User: My target is an acetyltransferase from Catenulispora, possibly just one domain of it.

Target: MSDVASGEVTVVDNKERHQYEAHLDGALAGVLTYTVRDGVAVLPHTGVQPRYEGRGIGGRLAKAALDDARAQDLKVAPWCPFIAAYIEKNPEYADLVVAD

Starting antibody Fv: VH: EVKLHQSGAELVNPGASVKISCKAPGYSSDDQIIEWVKQRPGHGLEWIGEIDLDVGRKNYNEKFKDKATFTADTSSNTAYMQLSSLTSDDSAVYYCAKYSFYYWGQGTTVTVSS VL: DIELTQSPSSMYASLGERVTITCKASQDINGNINWFQQKPGKSPKTLIYHTDELMDGVPSRFSGSGSGQDYSLIISSLEFEDMGIYYCLQYFRRPLTFGGGTKLELK

In silico complex, binder last:
Amino acid sequence: MSDVASGEVTVVDNKERHQYEAHLDGALAGVLTYTVRDGVAVLPHTGVQPRYEGRGIGGRLAKAALDDARAQDLKVAPWCPFIAAYIEKNPEYADLVVAD
Amino acid sequence: EVKLHQSGAELVNPGASVKISCKAPGYSSDDQIIEWVKQRPGHGLEWIGEIDLDVGRKNYNEKFKDKATFTADTSSNTAYMQLSSLTSDDSAVYYCAKYSFYYWGQGTTVTVSS
Amino acid sequence: DIELTQSPSSMYASLGERVTITCKASQDINGNINWFQQKPGKSPKTLIYHTDELMDGVPSRFSGSGSGQDYSLIISSLEFEDMGIYYCLQYFRRPLTFGGGTKLELK
């Protein structure tokens, strides 16, 4: 049985591919994609690979993206239903959501 | 192999309703969103909509908003889709899938008799 | 709605051939695309997620590429088990939309 070291999840912003990436033990475990337009970060998708589910990786990606949006004075458009739900559960980010 | 389990095939009369279940595996903190997809024989795949099992948020394809109604039972981690006012156009295989479409249910065949 | 145009709609190919299936989006989808295989009587099986990420257990002869509006699924050397219908899906914007499918038949 292969043993993958349970380790640190590292989240990076891959600006070339316009996505946040969660890495675990050197492997890409999940992504959160974005497009920035006119001061709004559109967040269409969050995907965590099945073998990495249940480790909070989606939440780590969401937190990173939302914290960065705040730091950059960006609003967010949570087109991704996972991010929309995350904001409902973490209302400190509610002020970031564009009125629409 | 199959991570999502759907209820069995249905043979129903025109004008009736049917409720399809989709049981997801144990709770995951990453996402709890179930997608619903329609496939008619000889036609492609159509997205019906989605429901978040945790918060209850729903998104419907405008095409299906008067046809489909999503509900959930969070205690059993089960999503439901009710199809109403059935016609022959509703005869199809209906799939549920996880949000990222990494896993698909086995499908539920609905046949609307004439 | 974002329309996905798959090409070809059907094709015949020989064992060992390189097969390319394309998916063109009506607008930039920033890599938010998956590819599925569906065999007769079976539910779809995800092969590639997010443009080029191979799902576990999918043979390495499958690959994906593309950017912007133009994406491809490639089978480097066709095997008998690869017959079926292939679909692309965009998830950049709701409603989610699928390509029309490509039926791949073995000569």
């Amino acid at each position: 049985m292969s043993d993958v070291a349970s380790g640190e999840v590292t989240v990076v912003d891959n600006k070339e591919r316009h996505q946040y990436e969660a890495h675990l033990d050197g492997a890409l475990a999940g992504v959160l994609t974005y497009t920035v337009r006119d001061g709004v970060a559109v967040l269409p998708h969050t995907g965590v690979q099945p073998r990495y589910e249940g480790r909070g990786i989606g939440g780590r990606l969401a937190k990173a993206a939302l914290d960065d949006a705040r730091a950059q004075d960006l609003k967010v458009a949570p087109w991704c239903p996972f991010i929309a739900a995350y904001i409902e559960k973490n209302p400190e980010y509610a002020d970031l959501v564009v009125a629409d | 192999e199959v991570k999502l389990h759907q209820s069995g095939a249905e043979l129903v009369n025109p004008g009736a309703s049917v409720k399809i279940s989709c049981k997801a595996p144990g709770y995951s903190s990453d996402d709890q969103i179930i997608e619903w997809v329609k496939q008619r024989p000889g036609h492609g795949l159509e997205w019906i909509g989605e429901i978040d099992l945790d918060v209850g948020r729903k998104n419907y394809n405008e095409k299906f908003k008067d046809k489909a109604t999503f509900t959930a039972d969070t205690s059993s981690n089960t999503a439901y889709m009710q199809l109403s006012s059935l016609t022959s156009d509703d005869s199809a295989v209906y799939y549920c899938a996880k949000y990222s479409f990494y896993y698909w249910g086995q499908g539920t065949t609905v046949t609307v008799s004439s | 709605d974002i329309e996905l145009t798959q090409s070809p709609s059907s094709m015949y190919a020989s064992l060992g051939e390189r097969v390319t299936i394309t998916c063109k989006a009506s607008q930039d989808i920033n890599g938010n695309i998956n590819w599925f295989q569906q065999k007769p009587g079976k539910s779809p099986k995800t092969l590639i997620y997010h443009t080029d990420e191979l799902m576990d257990g999918v043979p390495s002869r499958f690959s994906g590429s593309g950017s912007g509006q133009d994406y491809s699924l490639i089978i480097s050397s066709l095997e008998f088990e690869d017959m079926g219908i292939y679909y692309c899906l965009q998830y950049f914007r709701r409603p989610l939309t699928f390509g029309g499918g490509t039926k791949l038949e073995l000569k």

Where is the site?

Model: It spans the strand and loop from P44 to G56, the helical stretch from P81 to K89, and nearby residues including R17, T33 and W79. Antibody residues carry H: or L:, target residues have no prefix, and numbering is sequential along each chain. All structures and binding effects here come from calculation rather than experiment. Each round builds on the best design so far, the incumbent.

User: What do H:V55L and H:R57Y do?

Model: The pair underperforms the starting design in silico. In CDR-H2, leucine keeps valine's contacts with A85 and K89 and adds E88. Tyrosine, however, gives up arginine's packing on A84 and its salt bridge to E88. Losing that charge pair is a plausible cause.

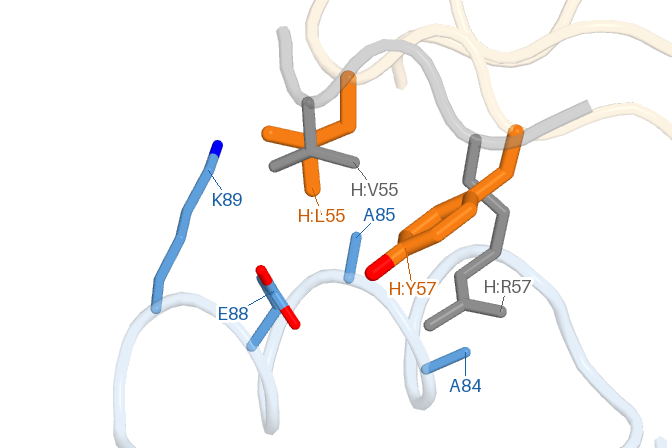
H:V55L and H:R57Y beside A84, A85, E88 and K89, with old side chains gray, new ones orange and target residues blue. Dashes in these pictures mark polar contacts in a single prediction; some don't hold up in repeat predictions, and the text doesn't count them.

User: How about H:D30E with L:N32F?

Model: This underperforms badly in silico, with no reliable pose. In CDR-H1, H:D30 hydrogen-bonds to the backbone of G54, G56 and I57, while L:N32 in CDR-L1 bonds to T33. A longer acid or a bulky ring could disrupt these close polar fits.

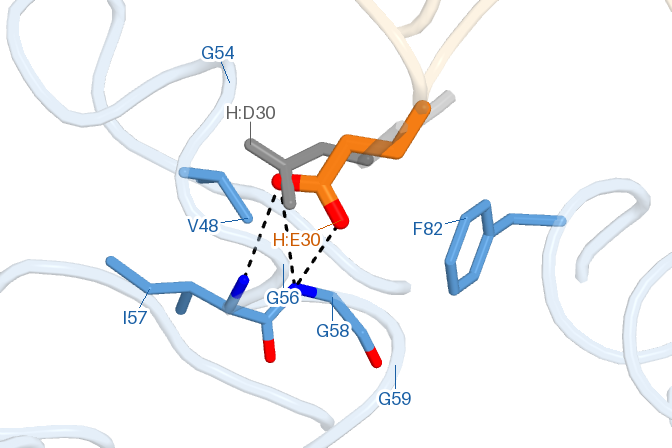
H:D30E near G54, G56, I57 and F82.

User: And H:Y99R with L:F92P?

Model: Again the design falls far short in silico, and its placement is uncertain. H:Y99 in CDR-H3 lies against H45, T46, C80 and P81, and L:F92 in CDR-L3 against P44 and W79. Arginine may bury a charge, or proline may distort its loop.

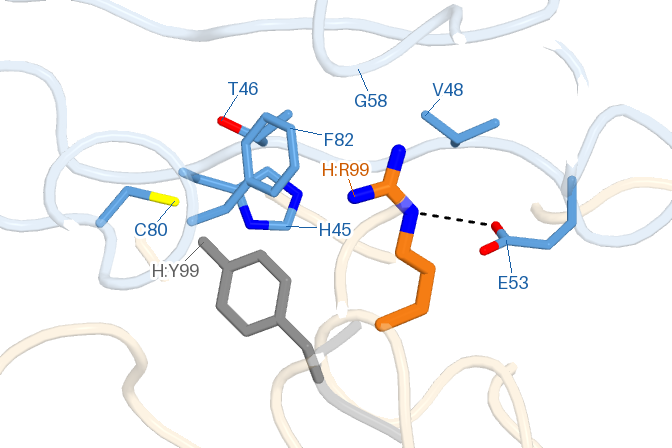
H:Y99R among H45, T46, E53 and C80.

User: What comes of H:Y103D and L:Y49R?

Model: They roughly match the incumbent in silico and are not kept. Aspartate loses the CDR-H3 tyrosine's packing on P50. Arginine replaces a framework tyrosine that has no stable contact, and only grazes V48, Q49 and P50. The ring on P50 seems dispensable here.

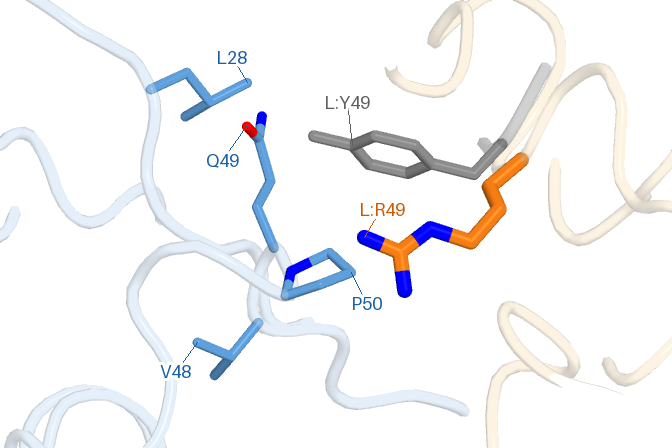
L:Y49R near L28, V48, Q49 and P50.

User: What about H:D30Y and L:F92Q?

Model: The computed result is about level, so the incumbent stays. Tyrosine trades aspartate's backbone bonds for new ones to T46 and V48, and rests against G47, V48 and F82. Glutamine keeps P44 but lets go of W79. Gains and losses may cancel.

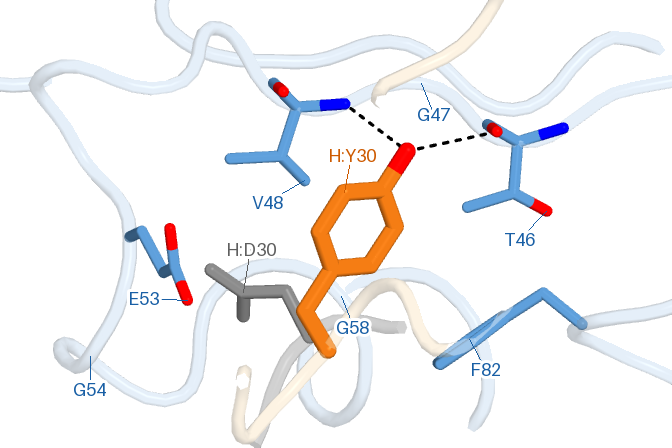
H:D30Y with T46, G47, V48 and F82.

User: And H:D30H with L:F92W?

Model: That combination underperforms in silico. Histidine leaves the glycine-rich loop, and its backbone bonds to K89 instead. Tryptophan adds V42 to the P44 and W79 contacts, but CDR-L1 loses its hydrogen bonds to T33 and Y34. The extra packing apparently cannot make up for the lost bonds.

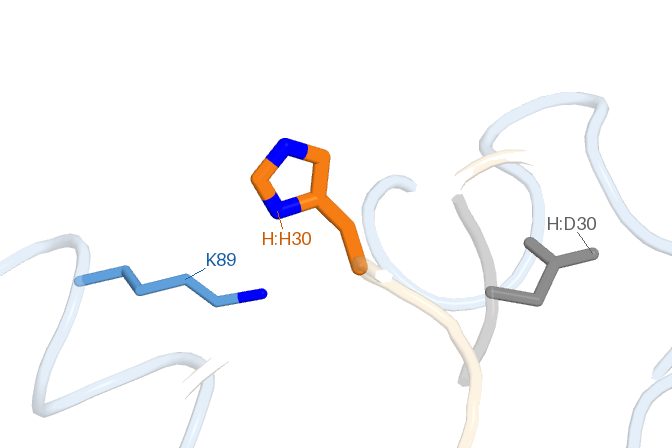
H:D30H near K89, with the old binder laid onto the new pose.

User: How do H:Y103L and L:R94W fare?

Model: They underperform by a wide margin in silico, leaving no trustworthy pose. The original residues rest on P50 and P81 respectively. Since H:Y103 tolerates aspartate in an earlier round, suspicion falls on the bulky tryptophan in CDR-L3, though it is not tested alone.

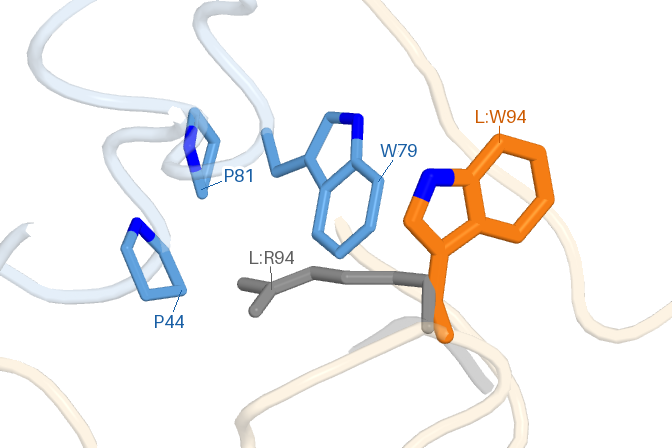
L:R94W near P44, W79 and P81.

User: What does L:G31Y do by itself?

Model: It outperforms in silico and becomes the incumbent. Glycine makes no lasting contact, whereas tyrosine reaches from CDR-L1 to R17. Aromatic rings suit arginine's flat, charged end, which probably outweighs losing the H:Y99 bond to the T46 backbone and the L:H50 contact with T33.

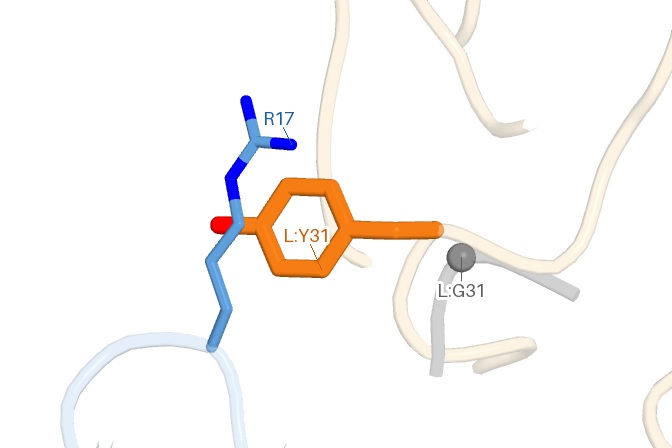
L:G31Y beside R17.

User: What happens with H:Y103V and L:N32G?

Model: In silico, they underperform the new incumbent. Valine only brushes P50, and glycine forfeits asparagine's hydrogen bond and packing with T33. New heavy-chain bonds to E53 and T46 do not rescue the design. Losing T33 is the likelier cause, given the earlier tolerance at H:Y103.

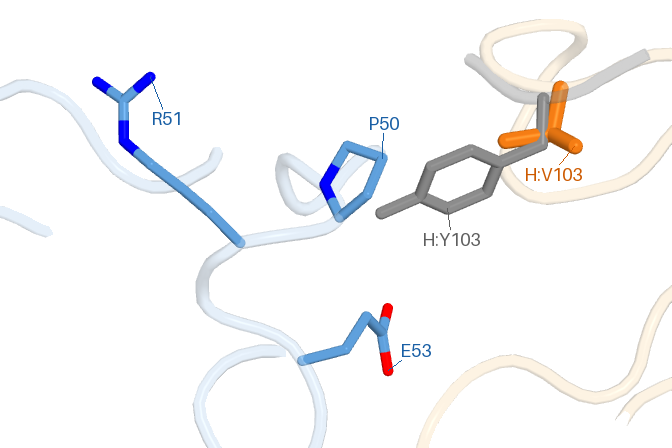
H:Y103V near P50, R51 and E53.

User: And H:S100N alone?

Model: It makes little difference in silico and is dropped. The CDR-H3 serine skims H45, T46 and G47, while asparagine settles against H45. Meanwhile L:Y49, which touches V31 in this incumbent, loses that contact, so the exchange may be even.

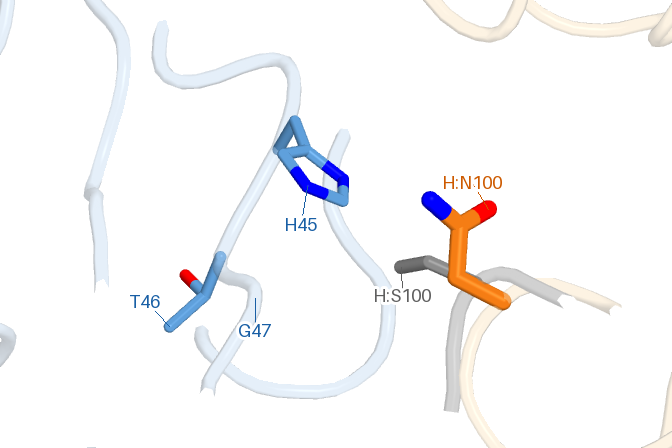
H:S100N beside H45, T46 and G47.

User: What about H:Q32G with L:R93K?

Model: The pair ties with the incumbent in silico and is not adopted. Neither glutamine nor glycine engages the target from CDR-H1. Lysine retains arginine's packing on W79 without the close like-charge approach to R37. Any relief may be offset by H:D30 losing its bonds to I57 and G58.

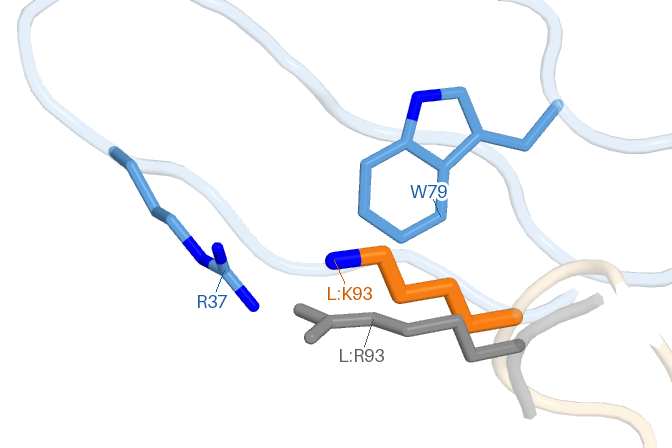
L:R93K with R37 and W79.

User: How do H:D52N and L:N30Q do?

Model: Together they outperform in silico, and both are carried forward. In CDR-H2, asparagine removes a charge but, like aspartate, scarcely meets P81 and A85. L:N30 only grazes R17, H18 and Y34 in the incumbent, whereas the longer glutamine hydrogen-bonds to T35 and the Y34 backbone. That reach could explain the gain, although neither substitution is isolated.

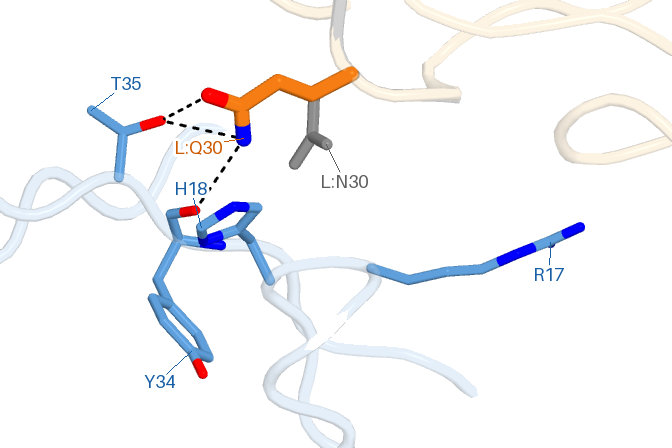
L:N30Q with R17, H18, Y34 and T35.

User: And H:Y27F with L:F92M?

Model: This round yields a new incumbent, outperforming the previous one in silico. Phenylalanine in CDR-H1 loses tyrosine's faint touch on E53, which H:D30 now contacts. Methionine sits on P44, as L:F92 does before it. These small shifts do not explain the improvement.

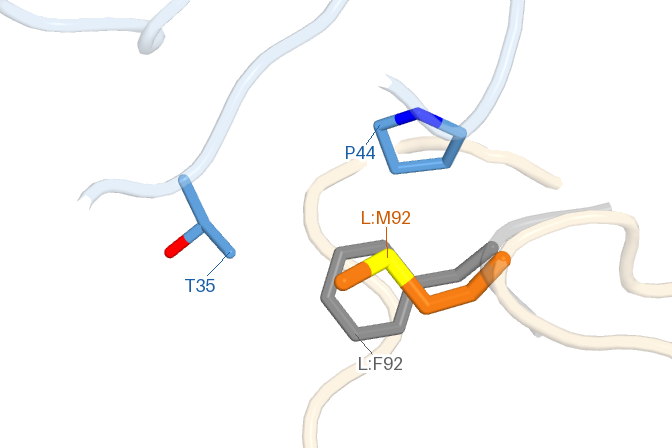
L:F92M beside T35 and P44.

User: What follows from L:Y31R and L:Y49F?

Model: The design underperforms heavily in silico. Arginine still touches R17, but sets one positive charge against another. L:Y49 by now packs against V31 and H45 and hydrogen-bonds to H45; phenylalanine, lacking the hydroxyl, contacts only Q49. L:Q30 also loses Y34. Both repulsion and the missing bonds could contribute.

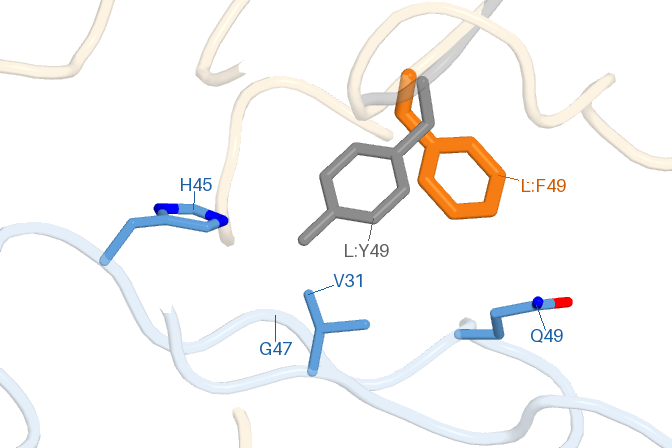
L:Y49F among V31, H45, G47 and Q49.

User: How about L:M55Y and L:R94K?

Model: These also underperform sharply in silico. Tyrosine in CDR-L2 just skims P50, as methionine does. Lysine swaps arginine's packing on P81 for a bond to the W79 backbone, while the L:Q30 bond to Y34 and contacts with V31 and K89 disappear. Keeping the positive charge may not be enough to hold the arrangement.

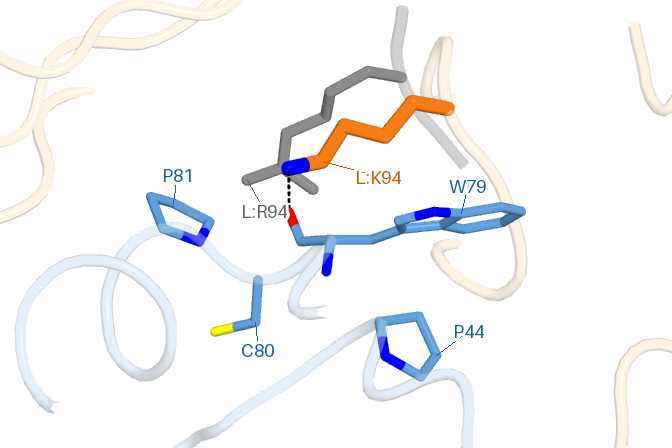
L:R94K near P44, W79, C80 and P81.

User: What does H:Y99N do?

Model: It outperforms the incumbent in silico and is kept. Tyrosine's bond to H45 and packing on H45, C80 and P81 give way to an asparagine hydrogen bond with E53. L:R94 shifts from P81 to bond with the P44 backbone, and L:M92 gains T35. A smaller polar residue may let the neighboring loops settle better.

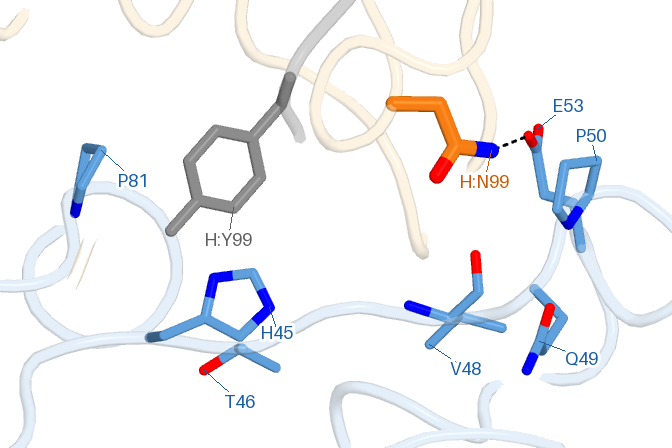
H:Y99N among H45, T46, E53 and P81.

User: Which design is best overall, and what does this target want?

Model: The best carries H:Y27F, H:D52N, H:Y99N, L:N30Q, L:G31Y and L:F92M. It far outperforms the start in silico, with a confidently modelled interface.

Final Fv: VH: EVKLHQSGAELVNPGASVKISCKAPGFSSDDQIIEWVKQRPGHGLEWIGEINLDVGRKNYNEKFKDKATFTADTSSNTAYMQLSSLTSDDSAVYYCAKNSFYYWGQGTTVTVSS VL: DIELTQSPSSMYASLGERVTITCKASQDIQYNINWFQQKPGKSPKTLIYHTDELMDGVPSRFSGSGSGQDYSLIISSLEFEDMGIYYCLQYMRRPLTFGGGTKLELK

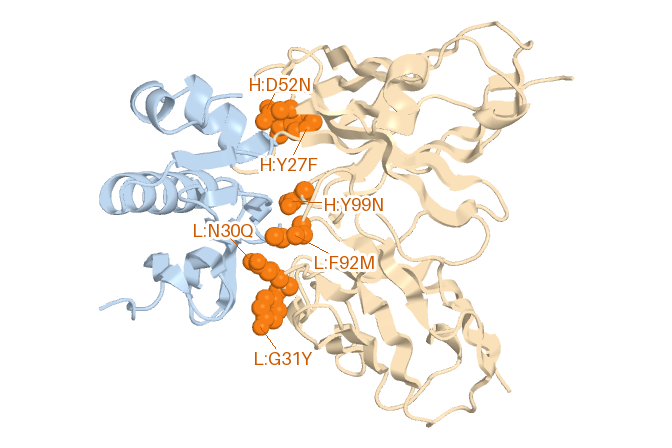
The final complex, with the target pale blue, the binder pale orange and side chains that differ from the start as orange spheres.

The predictions favor an aromatic ring at L:Y31 against R17 and a small amide at H:N99 for E53, the gains that single substitutions support. They also favor polar partners along T33 to T35, supplied by L:N32 and L:Q30, and a hydroxyl at L:Y49 for H45. H:D30 bonds to the backbone from G54 to G58, although tyrosine there finds an alternative fit.

Complementary charges line the modelled interface: H:R57 with E88, H:D54 with K89, L:D52 with R17 and L:D56 with R51. H:I33 covers P81 and F82, and flexible L:M92 lies on T35 and P44.

The predictions argue against placing a positive charge opposite R17, removing the partner for E88, or replacing L:N32 or L:R94. These cautions all come from paired substitutions, so the blame on any one position remains an inference.